A proline in a helical stretch of the target presents its ring to the binder, with a valine, an alanine and a serine following along the same surface and charged residues at the margins. The target is a stress responsive A/B barrel domain from Aeromonadales, and the binder is an 80-residue minibinder.

Target sequence: MIKHVVMWKFKEGTEAQMNQFLDGLRGLVGQIEVLKSLEVGANINPKEKFSASLICEFDSMEDLNSYATDPRHVAVASICKDITLERVAVDFEE

Starting binder: SSAAFQAYLNRLALAVAEDGYPALQEGKRKGSRALFERLAQEVKEKHMREVDRAPLSPADRAIAKRLVDDVHDTRLDPRQ

The predicted pose of the binder on its target:
Amino acid sequence: MIKHVVMWKFKEGTEAQMNQFLDGLRGLVGQIEVLKSLEVGANINPKEKFSASLICEFDSMEDLNSYATDPRHVAVASICKDITLERVAVDFEE
Amino acid sequence: SSAAFQAYLNRLALAVAEDGYPALQEGKRKGSRALFERLAQEVKEKHMREVDRAPLSPADRAIAKRLVDDVHDTRLDPRQ
């Protein structure tokens, strides 16, 4: 099982576009078969720097790569393109 | 309306992403990043022309064209 973990920092004043992006990601569950689970949310602690975080699961790195290139994911990922200041990620196996 | 325009943008993003997927697959099959990039550029230009012909205000047209660019750039680097 592969865990894909992401955190983003978004431009100030872009909460509506951020929420469109996060909702788009939630909508991929059940559409992209290799995406086994997804949890994503906006930061609620004003003392922390990052705006949102995601954790999702795949059976293999091949499946993660298939997800990344799936047109449905690409369309959703493009929503945050203009508003992203930072992105960090880690992929780990359990 | 705003809802109708958002629905148009969602359909456009998916259409651009779907048209770009065969270019990615052909580039992978041939082992050629340059082929992928050339085919992806043709997809981008096709959709830019379609946006130019759509009955949109100048402001809405600019937003739609930025979306086509953003989907194209995301295809080239599909990080999340």
């Amino acid at each position: 099982m592969i865990k894909h973990v992401v955190m983003w920092k978004f431009k100030e004043g872009t909460e509506a576009q951020m929420n469109q992006f996060l909702d788009g990601l939630r909508g991929l569950v059940g559409q992209i078969e290799v995406l086994k689970s997804l949890e994503v949310g906006a930061n609620i602690n004003p003392k922390e720097k990052f705006s949102a975080s995601l954790i999702c699961e795949f059976d293999s790195m091949e499946d993660l790569n298939s997800y990344a290139t799936d047109p449905r994911h690409v369309a959703v990922a493009s929503i945050c393109k203009d508003i992203t200041l930072e992105r960090v990620a880690v992929d780990f196996e359990e | 309306s705003s809802a109708a325009f958002q629905a148009y943008l969602n359909r456009l993003a998916l259409a651009v992403a779907e048209d770009g997927y065969p270019a990615l697959q052909e580039g992978k099959r041939k082992g050629s990043r340059a082929l992928f990039e050339r085919l992806a550029q043709e997809v981008k230009e096709k959709h830019m022309r379609e946006v130019d012909r759509a009955p949109l205000s100048p402001a809405d047209r600019a937003i739609a064209k930025r979306l086509v660019d953003d989907v194209h750039d995301t295809r080239l680097d599909p990080r999340q």

All structures and binding outcomes here come from computation, and none from experiment. In the starting model, the binder's first helix covers target Pro71, Arg72, Val74 and Ala75. Its third helix runs along target Val74, Ala77, Ser78, Lys81 and Asp82, and ends in a short loop. Each mutant is made from, and compared with, the best design so far, called the template. Substitutions always refer to the binder.

## Mutant 1: Ala17Pro and Arg79Gln

With Ala17Pro and Arg79Gln in place, predicted binding is much weaker than for the template, and no reliable complex emerges. In the template, binder Ala17 lies against target Pro71, Val74 and Ala75, while Arg79 only grazes target Arg87. Proline cannot donate a backbone hydrogen bond and probably distorts the first helix where it meets the target.

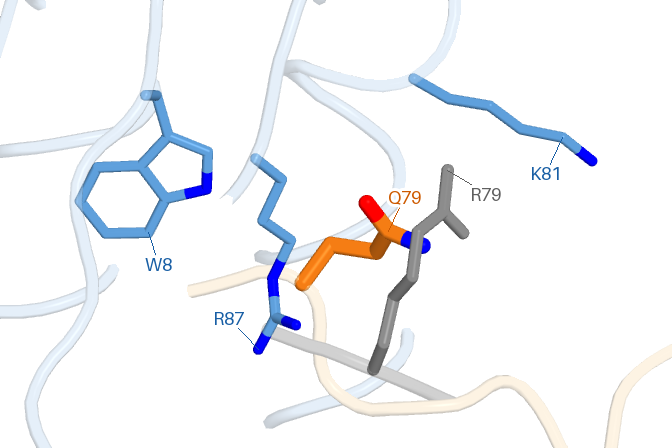
Arg79Gln near target Lys81 and Arg87, with the old side chain gray, the new one orange and target residues blue. Here and below, any dashes link polar atoms that lie close in one sampled model; a bond that most other predictions lack is treated as absent in the text.

## Mutant 2: Ala17Phe and Gln80Gly

Against the target, the Ala17Phe/Gln80Gly mutant is predicted to perform far worse than the template, again without a dependable binding mode. A phenyl ring may not fit where alanine's methyl group meets target Pro71, Val74 and Ala75. Glycine also removes the side chain of binder Gln80, which rests on target Ala77, so either change could contribute.

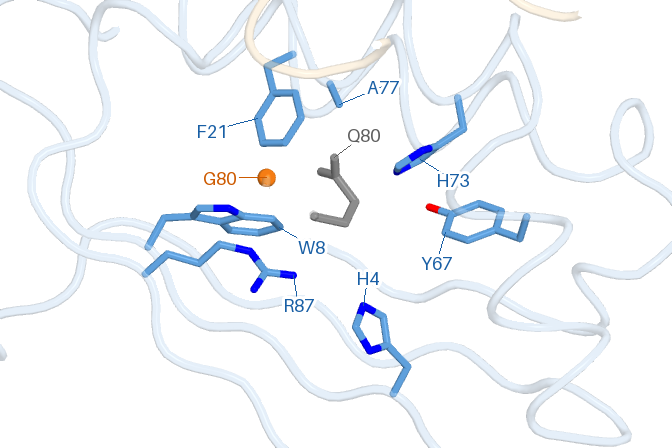
Gln80Gly, with the mutant laid onto the template's pose, near target His73, Ala77 and Arg87.

## Mutant 3: Arg75Met and Arg79Gln

Once Arg75Met and Arg79Gln are introduced, binding is expected to increase greatly. The contacts do not explain this: before and after, binder position 75 just brushes target Val74, and position 79 just brushes target Arg87. Shedding positive charge near target Lys81 and Arg87 may help, though neither substitution can be credited alone. Both are carried forward in the new template, and the presence of Gln79 here points to the proline as the problem in mutant 1.

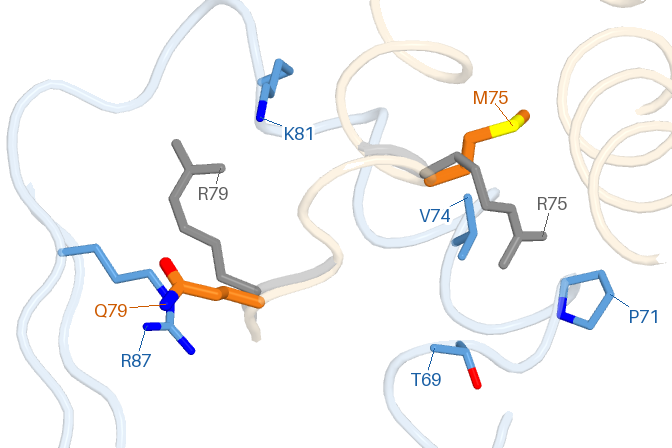
Arg75Met and Arg79Gln, with target Val74, Lys81 and Arg87.

## Mutant 4: Leu14Asp and Thr74Trp

The Leu14Asp/Thr74Trp mutant's predicted binding falls far short of the template's, and the model cannot place it with confidence. Binder Leu14 lies along target Arg72, and Thr74 sits among target Val74, Ala77 and Ser78. Aspartate could in principle pair with the arginine, but it gives up leucine's nonpolar surface, while tryptophan is probably too bulky for the threonine's niche.

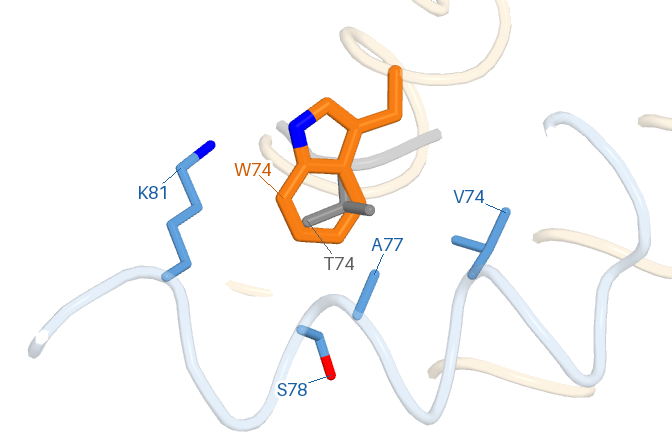
Thr74Trp beside target Val74, Ala77, Ser78 and Lys81.

## Mutant 5: Arg66Asn and Pro78Trp

The Arg66Asn/Pro78Trp mutant is predicted to bind the target worse than the template. Binder Asn66 hydrogen-bonds to target Asp82, which the arginine leans against, and binder Asp77 gains a salt bridge with target Lys81. However, Trp78 keeps only target Thr69, whereas the proline also reaches target Ala68. Losing that contact, or proline's restraint on the loop, may outweigh the new polar bonds.

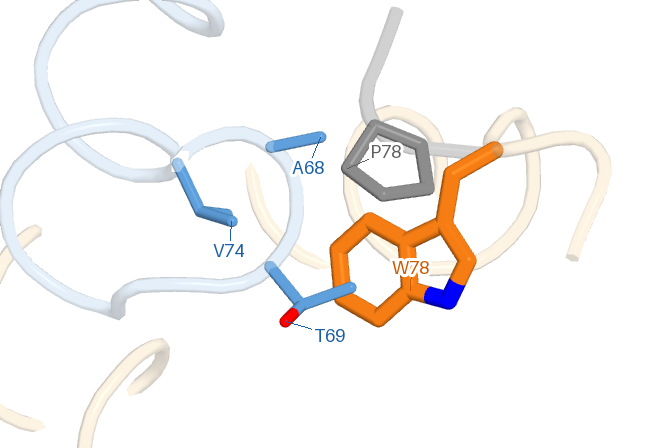
Pro78Trp with target Ala68, Thr69 and Val74.

## Mutant 6: Arg66Leu and Leu67Ile

With Arg66Leu and Leu67Ile in place, modelled binding is about the same as for the template, which is retained. Binder position 66 loses its contact with target Asp82, and position 67 its faint one with target Ser78. Neither contact seems to contribute much, even though arginine looks a natural partner for aspartate.

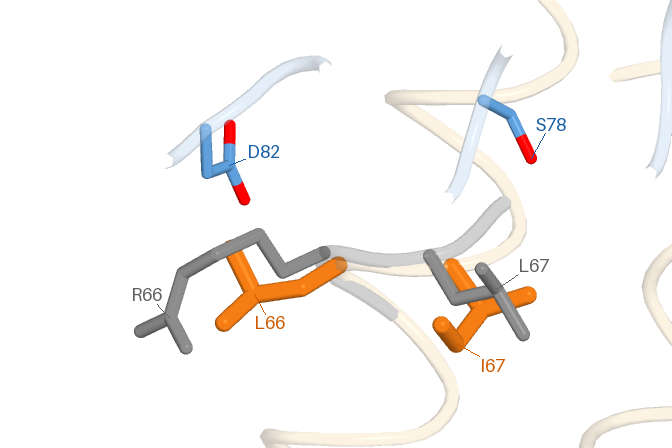
Arg66Leu and Leu67Ile opposite target Ser78 and Asp82.

## Mutant 7: Ala17His and Arg66Lys

The Ala17His/Arg66Lys mutant performs far worse than the template in the prediction, which yields no trustworthy complex. Lysine preserves the positive charge near target Asp82, at a position that has just tolerated leucine. Suspicion therefore falls on histidine, whose ring would have to fit where binder Ala17 meets target Pro71 and Val74.

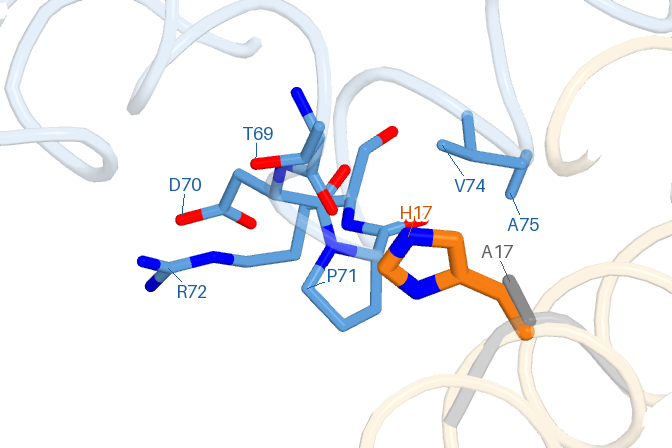
Ala17His, with the mutant laid onto the template's pose, near target Pro71, Val74 and Ala75.

## Mutant 8: Ala17Thr and Leu24His

With Ala17Thr and Leu24His, binding is expected to drop sharply, and the binder finds no convincing position. Histidine replaces a leucine that rests on target Thr69. Threonine is only modestly larger than alanine, but it branches close to the backbone and suits helices less well. Every replacement of binder Ala17 so far has had this result, suggesting a very tight fit against target Pro71 and Val74, although each came with a second substitution.

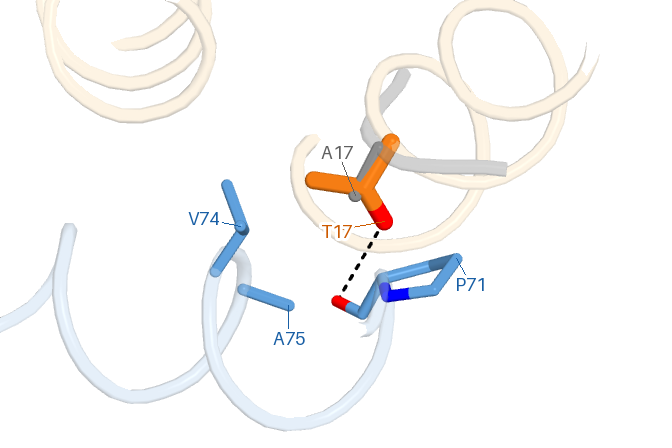
Ala17Thr facing target Pro71, Val74 and Ala75.

## Mutant 9: Tyr21Arg and Asp70Glu

The Tyr21Arg/Asp70Glu mutant underperforms the template in computed binding. Binder Arg21 keeps the tyrosine's contact with target Pro71 and adds a salt bridge to target Asp70, but lacks an aromatic ring to lay against the proline. Binder Glu70 stays on target Lys81 and now also touches target Asp82, whose like charge is already close in the template. The missing ring, repulsion between the acids, or both could account for the decline.

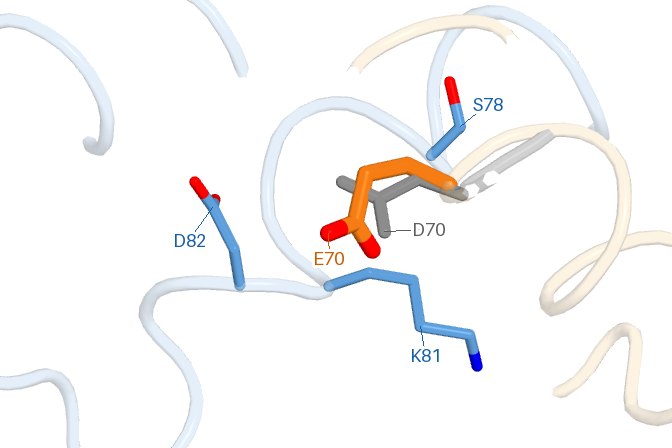
Asp70Glu near target Ser78, Lys81 and Asp82.

## Mutant 10: Gln6His and Leu24Tyr

The Gln6His/Leu24Tyr mutant is predicted to bind about as well as the template and is not carried forward. Binder His6 makes fuller contact with target Gln20 than the glutamine does, and Tyr24 takes over the leucine's place on target Thr69. This edge of the site appears to have room for rings without rewarding them.

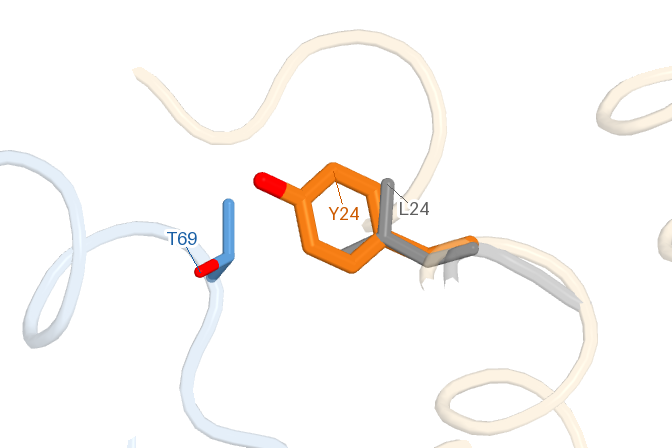
Leu24Tyr beside target Thr69.

## Mutant 11: Leu67Lys and Thr74Val

With Leu67Lys and Thr74Val in place, predicted binding is stronger than for the template. Binder Lys67 hydrogen-bonds to target Ser78, which the leucine hardly reaches. Binder Val74 keeps the threonine's contacts with target Val74, Ala77 and Ser78 and adds target Lys81. Valine has threonine's shape with a methyl in place of the hydroxyl, which plausibly suits this largely nonpolar niche. Their separate contributions are unknown, and both enter the new template.

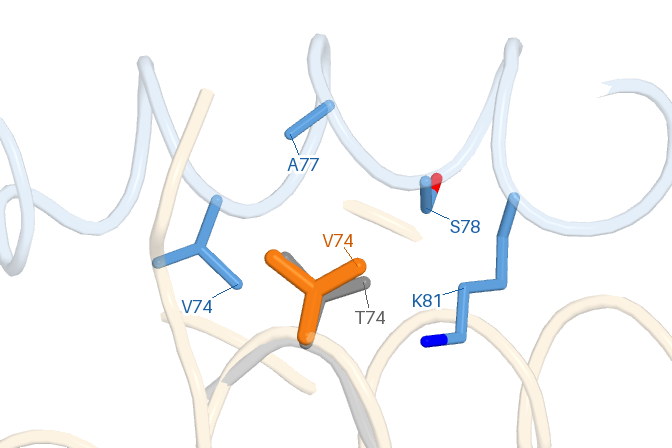
Thr74Val among target Val74, Ala77, Ser78 and Lys81.

## Mutant 12: Ala13Val and Gln80Asn

Against the target, the Ala13Val/Gln80Asn mutant is expected to fare worse than the template. Binder Val13 touches target Ala75 as alanine does, and Asn80 skims target Arg87, where Gln80 now has no persistent partner. Elsewhere, the hydrogen bond from binder Lys67 to target Ser78 disappears. The larger valine may shift the binder enough to break it, though that link is only an inference.

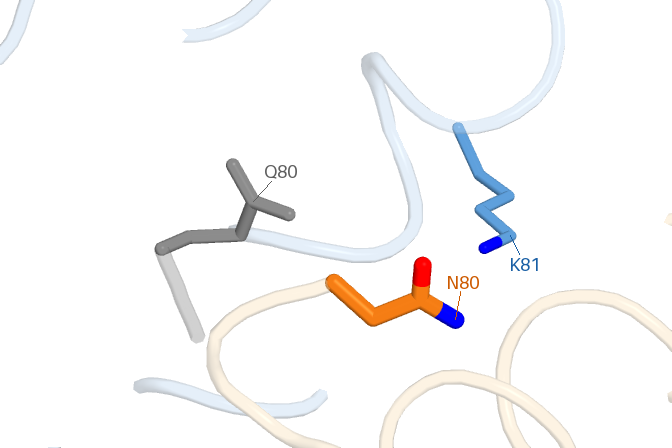
Gln80Asn near target Lys81, with the template laid onto the mutant's pose.

## Mutant 13: Val71Glu and Gln79Gly

Once Val71Glu and Gln79Gly are made, binding is expected to decrease steeply, with no credible complex remaining. Binder Val71 sits against target Ser78, where glutamate would probably bury a charge with no counterpart. In the current template, the backbone of binder Gln79 hydrogen-bonds to target Arg87. Glycine could still make that bond, but may leave the loop too flexible to hold it.

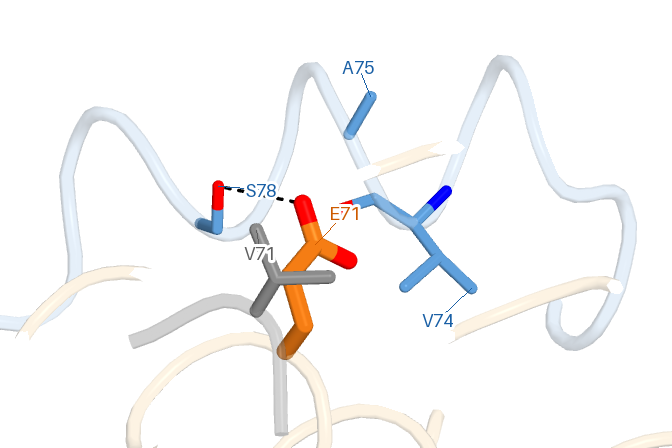
Val71Glu facing target Val74, Ala75 and Ser78.

## Mutant 14: Leu14Val and Leu24Val

The Leu14Val/Leu24Val mutant's modelled binding trails the template's. Binder Leu14 spans target Arg72 and Ala75, but valine loses the arginine and scarcely reaches the alanine. Binder Val24 still meets target Thr69, and Gln80 gains contact with target Lys81. The shorter reach at position 14 is the likelier cause, and it would also fit the result with aspartate in mutant 4.

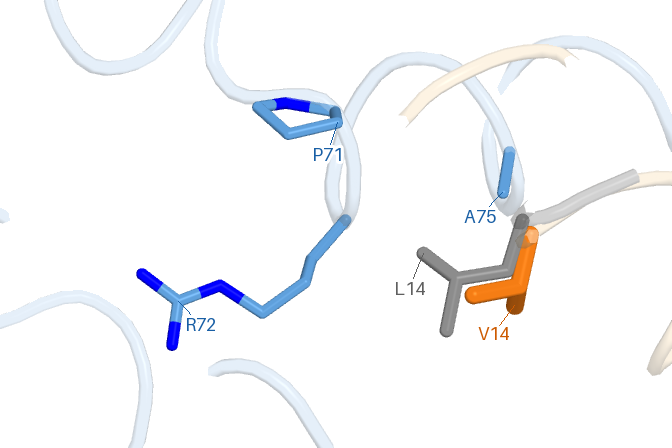
Leu14Val with target Pro71, Arg72 and Ala75.

## Mutant 15: Tyr21Met and Val74Ala

The Tyr21Met/Val74Ala mutant is predicted to bind less well than the template. Binder Met21 spreads from target Pro71 to Thr69 and Val74, while binder Ala74 keeps target Ala77, Ser78 and Lys81 but loses target Val74. The backbones of binder Asp77 and Gln80 gain hydrogen bonds to target Lys81 and His4 respectively, and Gln80 also meets target His73. These additions apparently do not make up for an underfilled niche, the loss of the aromatic ring, or both.

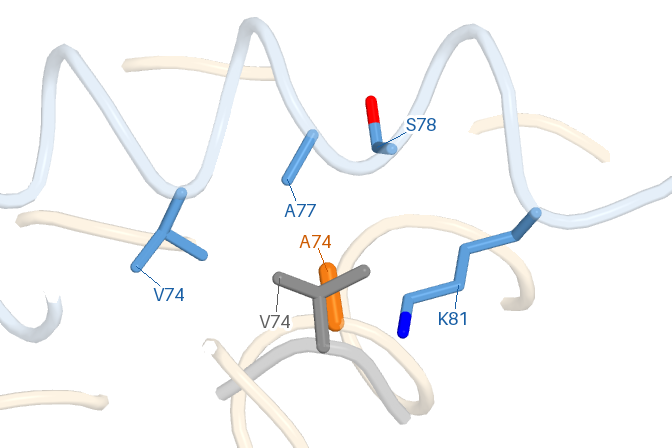
Val74Ala among target Val74, Ala77, Ser78 and Lys81.

## Mutant 16: Ala15Ser and Asp70Asn

With Ala15Ser and Asp70Asn in place, computed binding matches that of the template, which is kept. Binder position 15 has no lasting contact with the target in either form. Binder Asn70 remains against target Lys81 and replaces the like-charge approach to target Asp82 with a hydrogen bond. The expected benefit may be offset by losing the aspartate's attraction to the lysine.

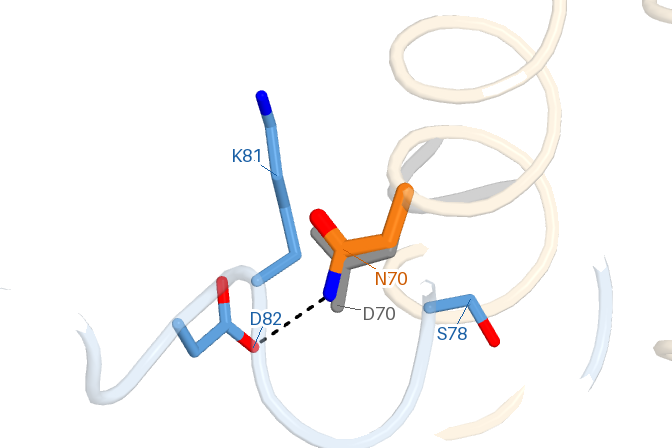
Asp70Asn near target Ser78, Lys81 and Asp82.

## Mutant 17: Asp19Glu and Leu24Arg

The Asp19Glu/Leu24Arg mutant is predicted to perform on par with the template and is not adopted. Neither acid at binder position 19 engages the target steadily, and Arg24 lies on target Thr69 as leucine does, presumably using its long hydrocarbon stem. Binder Gln80 gains contact and a hydrogen bond with target Lys81, plus a backbone hydrogen bond to target Arg87, without evident benefit.

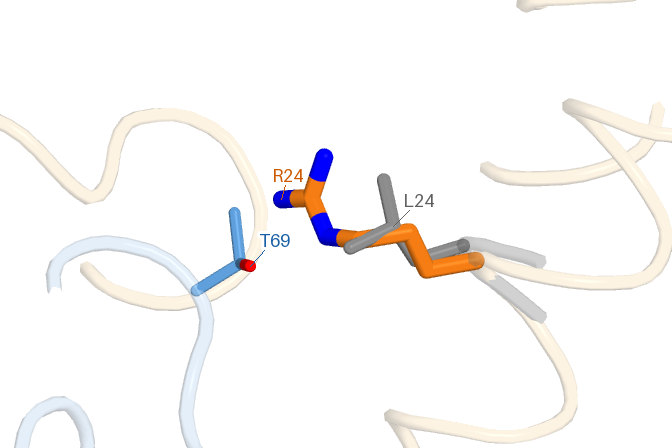
Leu24Arg beside target Thr69.

## The final design and what the site favors

The best design is mutant 11, which differs from the start by Leu67Lys, Thr74Val, Arg75Met and Arg79Gln. Its interface is modelled with confidence, and its predicted binding is far better than that of the starting binder.

Final binder: SSAAFQAYLNRLALAVAEDGYPALQEGKRKGSRALFERLAQEVKEKHMREVDRAPLSPADRAIAKRKVDDVHDVMLDPQQ

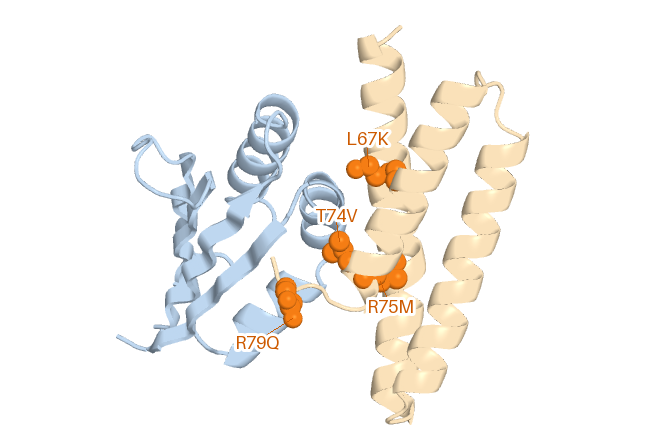
The whole final complex, with the target pale blue, the binder pale orange and the side chains that differ from the start as orange spheres.

Because substitutions came in pairs, preferences at single positions are inferred. On the binder's first helix, the predictions favor alanine at 17 against target Pro71 and Val74, alanine at 13 against target Ala75, a leucine at 14 long enough to reach target Arg72, and tyrosine at 21 over target Pro71. On the third helix, they favor valine at 71 against target Ser78, valine at 74 to fill the niche beside target Val74, Ala77 and Lys81, and lysine at 67 to hydrogen-bond with target Ser78. Toward the binder's end, they favor methionine at 75 and glutamine at 79 over the original arginines, with proline kept at 78 against target Ala68.

The margins are more permissive in the models: binder position 24 accepts leucine, tyrosine or arginine, 66 accepts leucine, and 70 accepts asparagine. The predictions disfavor proline or anything larger than alanine at binder position 17, shortening Leu14, overfilling or underfilling position 74, and placing an acid at 71 or a longer one at 70. Extra hydrogen bonds and salt bridges at the rim repeatedly bring no predicted gain, so close, mostly nonpolar packing along the target's helical surface comes first.